# Stepwise mutation of a minibinder against a DUF488 domain-containing protein

The target is a DUF488 domain-containing protein from Micrococcales.

Target sequence: MASMWTETGGLIGVGYEGLAVEELSDRLSRWGVTLLVDVRLNAISRKPGFSKSRLAAHLAEHGIAYLHRPALGNPKDNRAGYAYTGTNDGNAARATFRERLAAKPAADALHELAELAAHQHVAVFCFEQSELHCHRHEVLHEANLLLDVAQTC

Starting minibinder: SDEAYDAVARAAKRLQDAIRSGRYTSEELQRIASEIKAAVAEIGRELGEEDLAEGLTLPRTAEEGRAFLNRLMDSFDPGFAREIDAAINQ

In silico complex, binder last:
């Protein structure tokens, strides 16, 4: 399912694995992103510029707002299965995360994310380069469903 | 700083090595874990995350030591958590 991306708003996913912080902000600017929503459970990175305070300051220099929503994060004990697609372990990890997204407080954060994306261009941000191996895939899927419903009313 | 992250990874390896060897005292586990906790606190101060190290409870047993290492890896993004995991399994 393609992400919603219109003149008024939309969602896109991005991971910073293998990127310098300047490369990230260049991509976000070229895409027209105005808000980055950080869905890391813990926003502490050894990579320069990617811990939340430093990242927020860097993005502000480029006119991009920053929000950290750890409620949309994936606990470490549920990450290993994300290395696999189409396996029992991979499917179980994704199902567990979808259950987490359906419950408070994550459900409230998803509604917020969809509402923000209805009115601006939002990037959903985490570590892994591959969206298919990252919980942001499920966040994007669920938020796009909410955004699609809101837009058709 | 890089120095604090390196200290975390090196001391995590030392803690795991002590646990794996079976040649440790409770005091030795706590001393190594205290070094890790201090380095994590330094990272926290540098980043304005002053509570970063508070969830790290000093271990007295091998089981508590393994729990400490798991909790430690949960404090960071997957990039550094993988560095710690790699160091532990050397």
């Amino acid at each position: 399912m393609a992400s919603m991306w219109t003149e008024t708003g939309g969602l896109i996913g991005v991971g910073y694995e293998g990127l310098a912080v300047e490369e990230l902000s260049d991509r976000l600017s070229r895409w027209g992103v105005t808000l980055l929503v950080d869905v890391r459970l813990n926003a502490i990175s050894r990579k320069p510029g990617f811990s939340k305070s430093r990242l927020a300051a860097h993005l502000a220099e480029h006119g991009i707002a920053y929000l950290h929503r750890p409620a949309l994060g994936n606990p470490k004990d549920n990450r290993a299965g994300y290395a696999y697609t189409g396996t029992n372990d991979g499917n179980a990890a994704r199902a567990t995360f979808r259950e987490r997204l359906a419950a408070k407080p994550a459900a409230d954060a998803l509604h917020e994310l969809a509402e923000l994306a209805a009115h601006q261009h939002v990037a959903v941000f985490c570590f892994e380069q591959s969206e298919l191996h990252c919980h942001r895939h499920e966040v994007l899927h669920e938020a796009n469903l909410l955004l699609d419903v809101a837009q058709t009313c | 700083s890089d120095e604090a992250y390196d200290a975390v990874a090196r001391a995590a390896k030392r803690l795991q090595d002590a646990i794996r060897s079976g040649r440790y005292t409770s005091e030795e586990l706590q001393r190594i874990a205290s070094e890790i906790k201090a380095a994590v606190a330094e990272i926290g101060r540098e980043l304005g995350e002053e509570d970063l190290a508070e969830g790290l409870t000093l271990p007295r047993t091998a089981e508590e030591g393994r729990a400490f290492l798991n909790r430690l890896m949960d404090s960071f993004d997957p990039g550094f958590a993988r560095e710690i995991d790699a160091a532990i399994n050397q």

All structures and binding changes described here are computed predictions, not laboratory measurements.

## 1. E49N+E83Q

The starting design is the first reference, meaning the best design so far. Its loop residue Glu49 rests on target Ile44 and pairs with target Lys52, while Glu83, in helix 4, forms a salt bridge with target Arg46. Under E49N+E83Q, predicted affinity for the target goes down sharply. No reliable complex emerges. Both mutations neutralize the partner of a basic side chain, a plausible cause, although their effects cannot be separated.

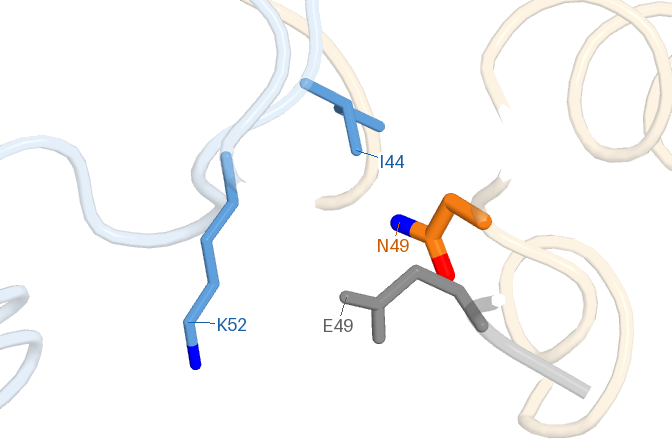
E49N beside target Ile44 and Lys52, with the old side chain gray, the new one orange and target residues blue. Here and below, any dashes link polar atoms that lie close in one sampled model; the text follows the consensus of the predictions, so the two can differ.

## 2. F76I

Binder Phe76, in the loop before helix 4, lies against target Ile44. From what the model says, F76I likely diminishes binding severely. The binder can no longer be placed with confidence. Isoleucine is still hydrophobic, so the ring's size and flat shape probably matter.

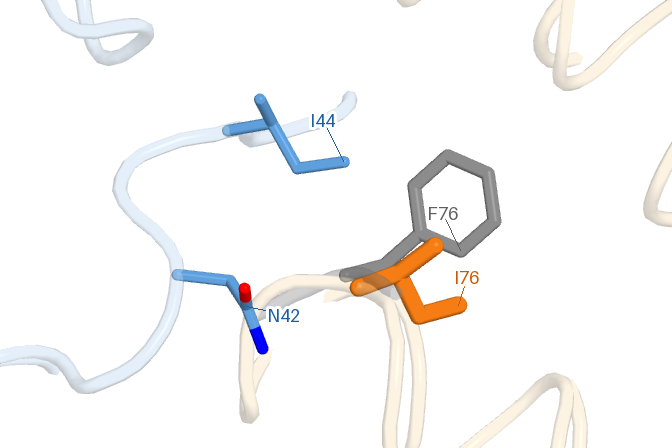
F76I near target Asn42 and Ile44.

## 3. D6T

Asp6, in binder helix 1, forms another salt bridge with target Arg46. When D6T is applied, modelled binding should weaken greatly. The docking becomes uncertain, suggesting that a neutral hydroxyl cannot replace this carboxylate, even with other acids around the arginine.

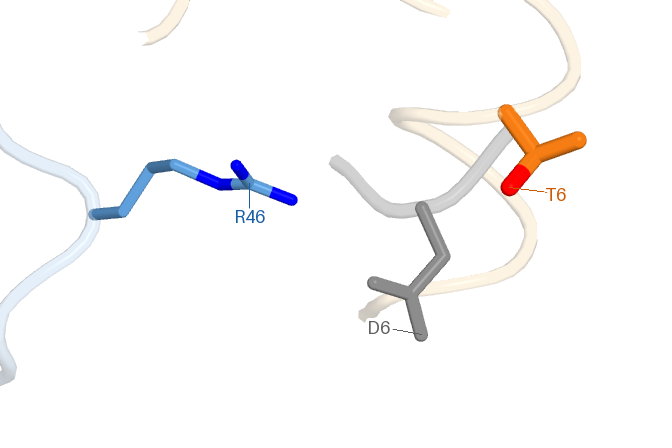
D6T near target Arg46.

## 4. M73Q

Met73, in binder helix 3, leans on target Lys76. M73Q, compared with the reference, is predicted to enhance affinity, and the variant becomes the new reference. Gln73 touches the same lysine. An amide may suit this charged neighborhood, but the contacts do not explain the gain.

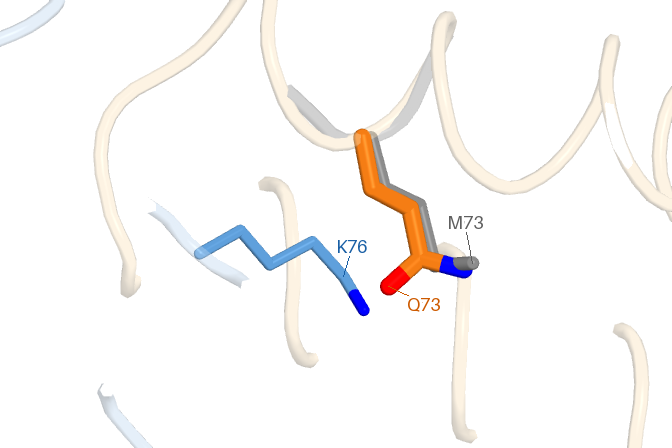
M73Q beside target Lys76.

## 5. E83M

Here binder Glu83, a salt-bridge partner of target Arg46, changes alone. Given E83M, the variant is expected to fall far short of the reference in binding. No dependable arrangement is found. Methionine offers similar length without charge, which points to the carboxylate as the useful feature.

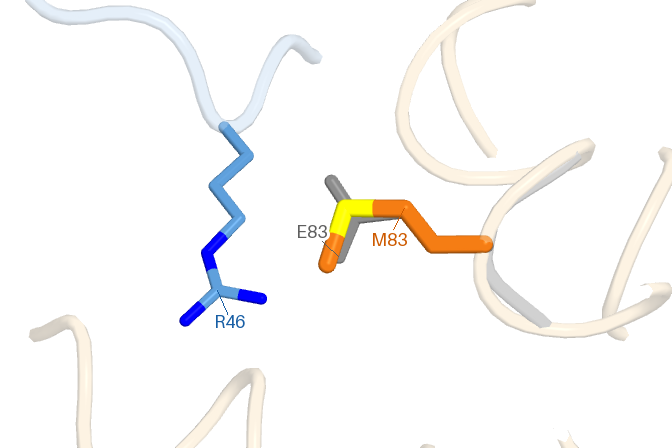
E83M near target Arg46, with the variant laid onto the earlier design's pose.

## 6. G44Y

Gly44, in binder helix 2, has no lasting contact with the target. Under G44Y, computed affinity goes down steeply. The tyrosine hydrogen-bonds to target Asn42 and covers target Ile44, while binder Glu49 gains hydrogen bonds to target Ser53. However, Glu49 loses its salt bridge to target Lys52, and binder Leu47 loses contacts with target Ser53 and Arg54. In this background, accommodating the ring may cost more than it returns.

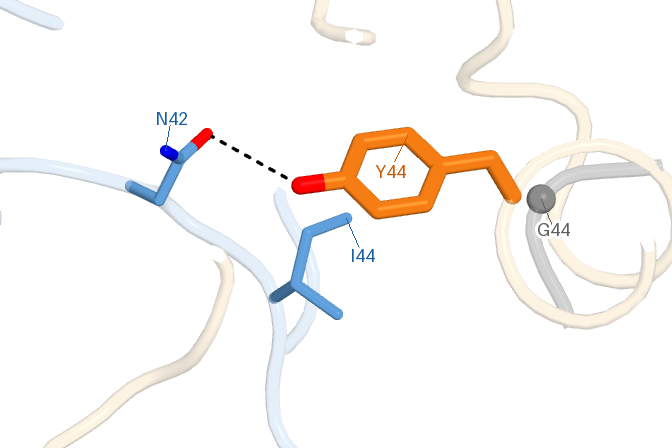
G44Y beside target Asn42 and Ile44.

## 7. Y5L+F80I

Binder Tyr5 (helix 1) and Phe80 (helix 4) both press against target Arg46, and Tyr5 also hydrogen-bonds to the backbone of target Ser45. According to the model, Y5L+F80I likely diminishes binding drastically. The complex is left poorly defined. Aromatic faces suit arginine's flat, charged group better than branched aliphatic chains do, though either mutation could be responsible.

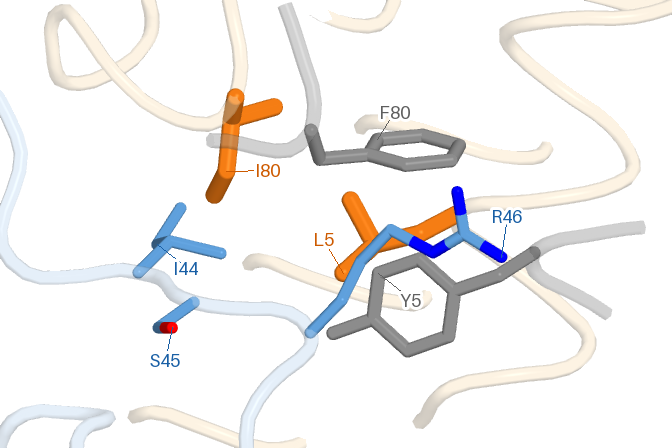
Y5L+F80I near target Ile44, Ser45 and Arg46.

## 8. Y5R+L47K+S75T

Binder Tyr5 contacts target Ser45 and Arg46. Leu47, in helix 2, lies against target Ile44, Ser51 and Arg54, with a backbone hydrogen bond to target Ser53. Ser75, in helix 3, only grazes target Asn42 and Ile44. When Y5R+L47K+S75T is applied, predicted binding should weaken greatly. No credible placement remains. New positive charges near the two target arginines may be repelled, but no single mutation can be blamed.

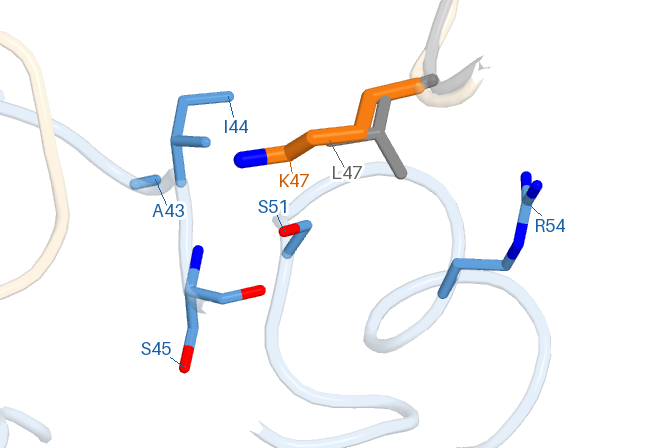
L47K near target Ile44, Ser51 and Arg54, with the variant laid onto the earlier design's pose.

## 9. Y5W+P78E+D85E

Binder Tyr5 again supplies its contacts with target Ser45 and Arg46. In helix 4, Pro78 rests on target Phe127, and Asp85 has no persistent partner. Y5W+P78E+D85E is predicted to enhance affinity over the reference, and all three mutations are carried forward.

Trp5 lies across target Ser45 and Arg46. Glu78 reaches target Arg79, Phe127 and the like-charged Glu128, while Glu85 brushes target Lys76. Binder Asp77 gains a salt bridge to target Arg40 and a backbone hydrogen bond to target Asn42, although binder Leu47 loses several contacts. A broader ring and added acidity plausibly suit this basic surface, but the credit cannot be divided.

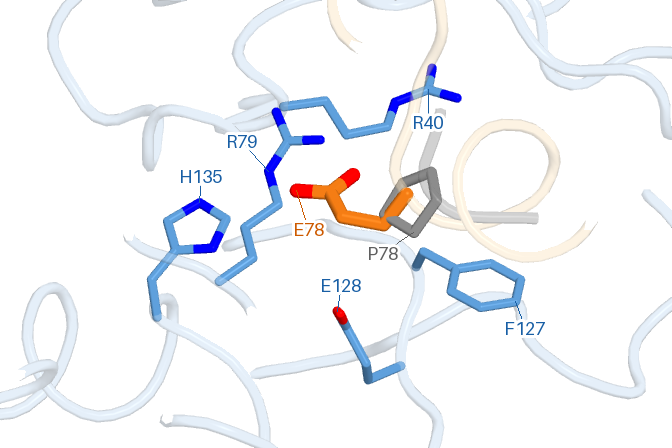
P78E among target Arg40, Arg79, Phe127 and Glu128.

## 10. Q73M

Binder Gln73 sits against target Lys76, and this mutation restores the original methionine. Given Q73M, the variant is expected to roughly equal the reference in binding, so Gln73 stays. Methionine makes the same contact. The earlier advantage of glutamine thus appears to depend on the surrounding sequence.

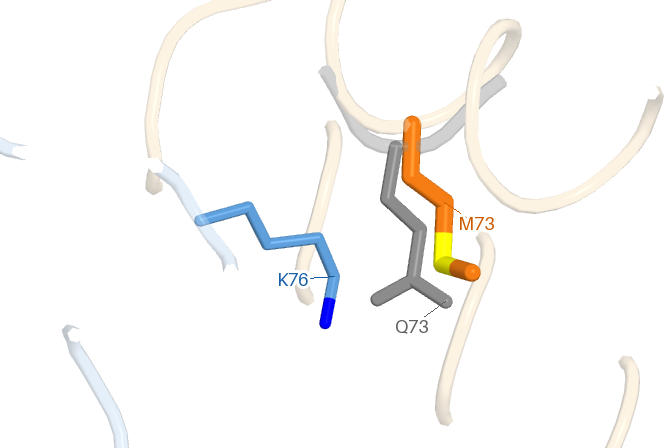
Q73M beside target Lys76.

## 11. N70F+S75E

In binder helix 3, Asn70 skims target Lys76, and Ser75 skims target Asn42 and Ile44. Under N70F+S75E, predicted affinity holds about steady, and the reference is retained. Phe70 settles against target Lys76 and Asp77, while Glu75 remains peripheral. Binder Asp74 gains a salt bridge to target Arg79 as the binder's own Asp77 loses its bridge to target Arg40. Such exchanges may cancel.

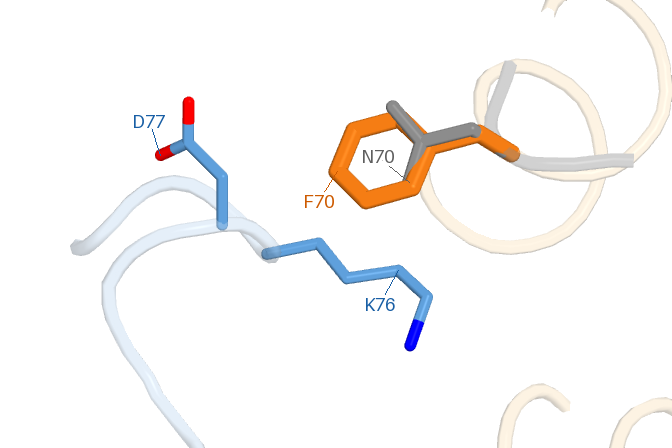
N70F beside target Lys76 and Asp77.

## 12. L47K+D74H

Binder Leu47 now touches target Ser51. Asp74, in helix 3, contacts target Lys76 and hydrogen-bonds through its backbone to target Asn42. From what the model says, L47K+D74H likely diminishes binding. His74 keeps those contacts, adds a hydrogen bond to the backbone of target Lys76 and reaches target Arg79. Lys47 touches target Ile44 and Ser51 but approaches target Arg54, which loses a backbone hydrogen bond with binder Glu46. Repulsion is a possible cause, although histidine may contribute.

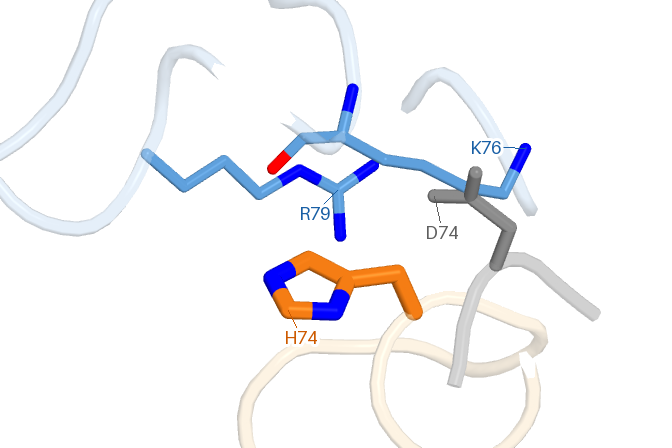
D74H beside target Lys76 and Arg79.

## 13. D77V+G79F

Binder loop residue Asp77 hydrogen-bonds to target Tyr16, pairs with target Arg40, rests on target Ile44 and Ser45, and makes backbone hydrogen bonds with target Asn42 and Ile44. Gly79, in helix 4, scarcely reaches target Phe127. When D77V+G79F is applied, modelled binding should weaken severely. The prediction settles on no trustworthy complex. Valine cannot sustain the side chain's polar network, and the added ring may also crowd the site.

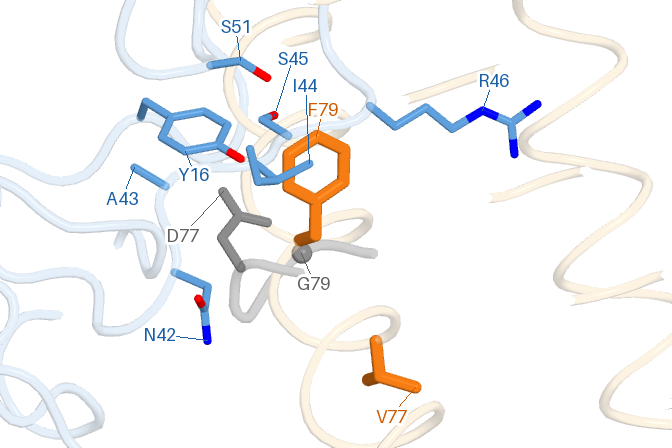
D77V+G79F near target Tyr16, Asn42, Ile44 and Arg46, with the variant laid onto the earlier design's pose.

## 14. L47E+F80E+E83A

Binder Leu47 touches target Ser51, while Phe80 and Glu83 both engage target Arg46. L47E+F80E+E83A, compared with the reference, is predicted to reduce affinity. Glu47 hydrogen-bonds to target Ser51 and pairs with target Arg54, and Glu80 hydrogen-bonds to the backbone of target Arg46. Ala83 has no stable contact, binder Arg82 loses its bridge to target Glu17, and binder Glu78 leaves target Phe127. The new polar contacts apparently cannot repay the losses along helix 4.

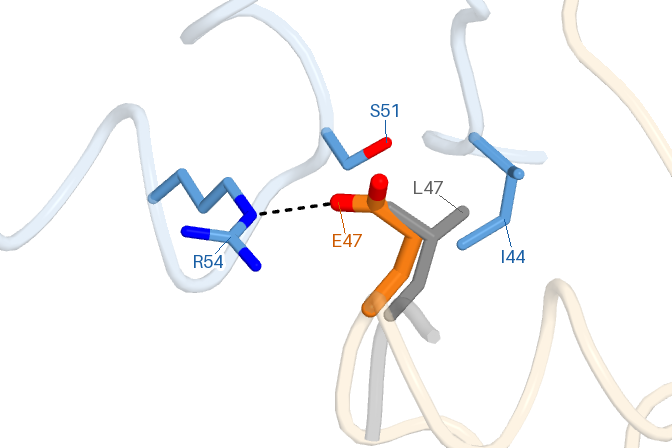
L47E near target Ile44, Ser51 and Arg54.

## 15. G44Y+D74N

Binder Gly44 still lacks a regular partner, and Asp74 contacts target Asn42 and Lys76. Given G44Y+D74N, the variant is expected to surpass the reference in binding, and it becomes the new reference.

Tyr44 again engages target Asn42 and Ile44. Asn74 lies against target Leu41 and Lys76, hydrogen-bonding to the latter's backbone and to target Arg79. Binder Leu47 regains target Ile44, and binder Glu49 bonds to the backbone of target Lys52 and Ser53, while binder Asp77 releases target Arg40 and Asn42. Since G44Y fares badly in step 6, Asn74 or the step 9 mutations may help accommodate the ring. Alternatively, Asn74, whose amide both donates and accepts hydrogen bonds, may supply the gain itself.

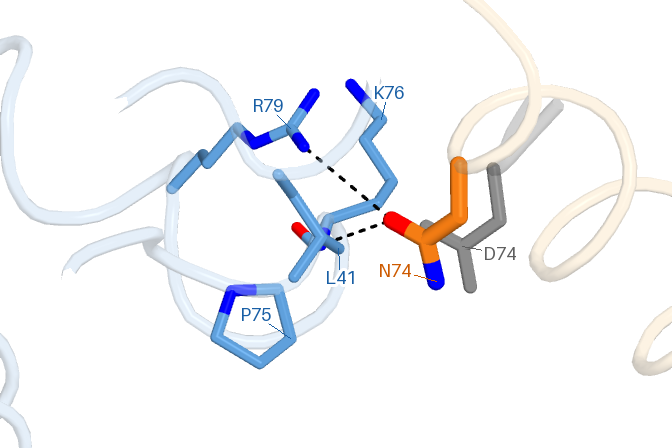
D74N among target Leu41, Pro75, Lys76 and Arg79.

## 16. S34A+D51F+A67D

Binder Ser34 (helix 2), Asp51 (a loop) and Ala67 (helix 3) make no sustained target contacts. Under S34A+D51F+A67D, computed affinity is essentially unchanged, and the reference stands. None of the replacements engages the target either, which probably explains the result despite small shifts elsewhere.

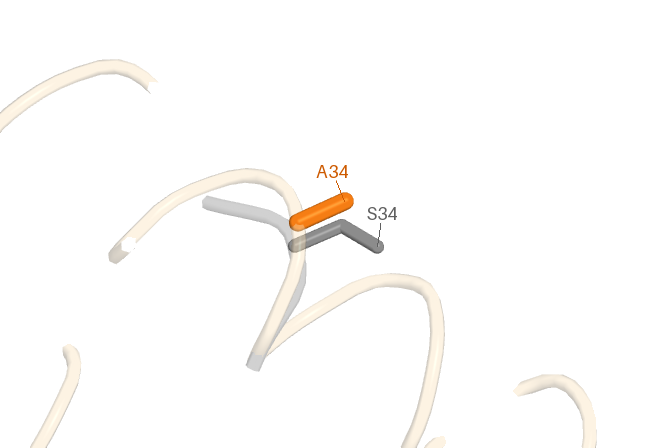
S34A, with no target residue close enough to be drawn.

## 17. S26A+Q30A

Ser26 and Gln30, in binder helix 2, lie away from the target. The model suggests that S26A+Q30A likely has no appreciable effect on binding, and neither mutation is kept. The alanines also stay clear of the interface. Binder Asn70 loses touch with target Lys76, and binder Asn74 loses its hydrogen bond to target Arg79, suggesting that neither contact is essential.

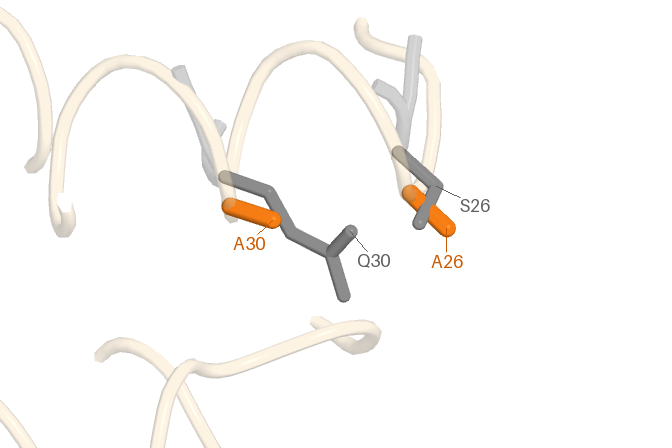
S26A+Q30A, with no target residue close enough to be drawn.

## The best design and what the target favors

The best design, from step 15, carries Y5W+G44Y+M73Q+D74N+P78E+D85E. Its interface is modelled with confidence, and it is predicted to bind far better than the starting design.

Final minibinder: SDEAWDAVARAAKRLQDAIRSGRYTSEELQRIASEIKAAVAEIYRELGEEDLAEGLTLPRTAEEGRAFLNRLQNSFDEGFAREIEAAINQ

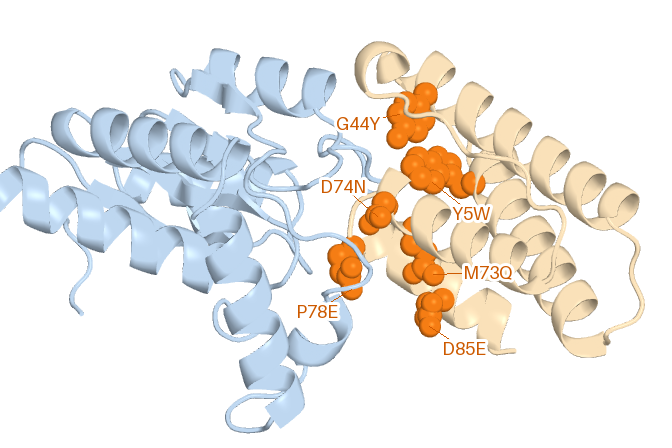
The final complex, with the target pale blue, the binder pale orange and side chains that differ from the start as orange spheres.

The predictions favor a binder that grips the target loop from Asn42 to Arg46. Target Arg46 calls for acids at binder positions 6 and 83, joined by Asp2, and apparently for aromatic rings at 5 and 80. Target Ile44 is best served by Phe76, with binder Leu47, Glu49 and Leu52 alongside. Tyr44 adds cover there, but appears in a favored design only together with Asn74 and the step 9 mutations.

Binder Asp77 provides hydrogen bonds to target Tyr16, Ile44 and Ser45, and binder Arg82 pairs with target Glu17. Near target Lys76 and Arg79, the preferred design has amides at 73 and 74 and an acid at 78, although position 73 also tolerates methionine.

The predictions argue against neutralizing the acids around target Arg46 or replacing interface rings with branched aliphatic side chains. Less certainly, since these changes come only in combination, they disfavor removing binder Asp77 and placing positive charges at binder positions 5 or 47.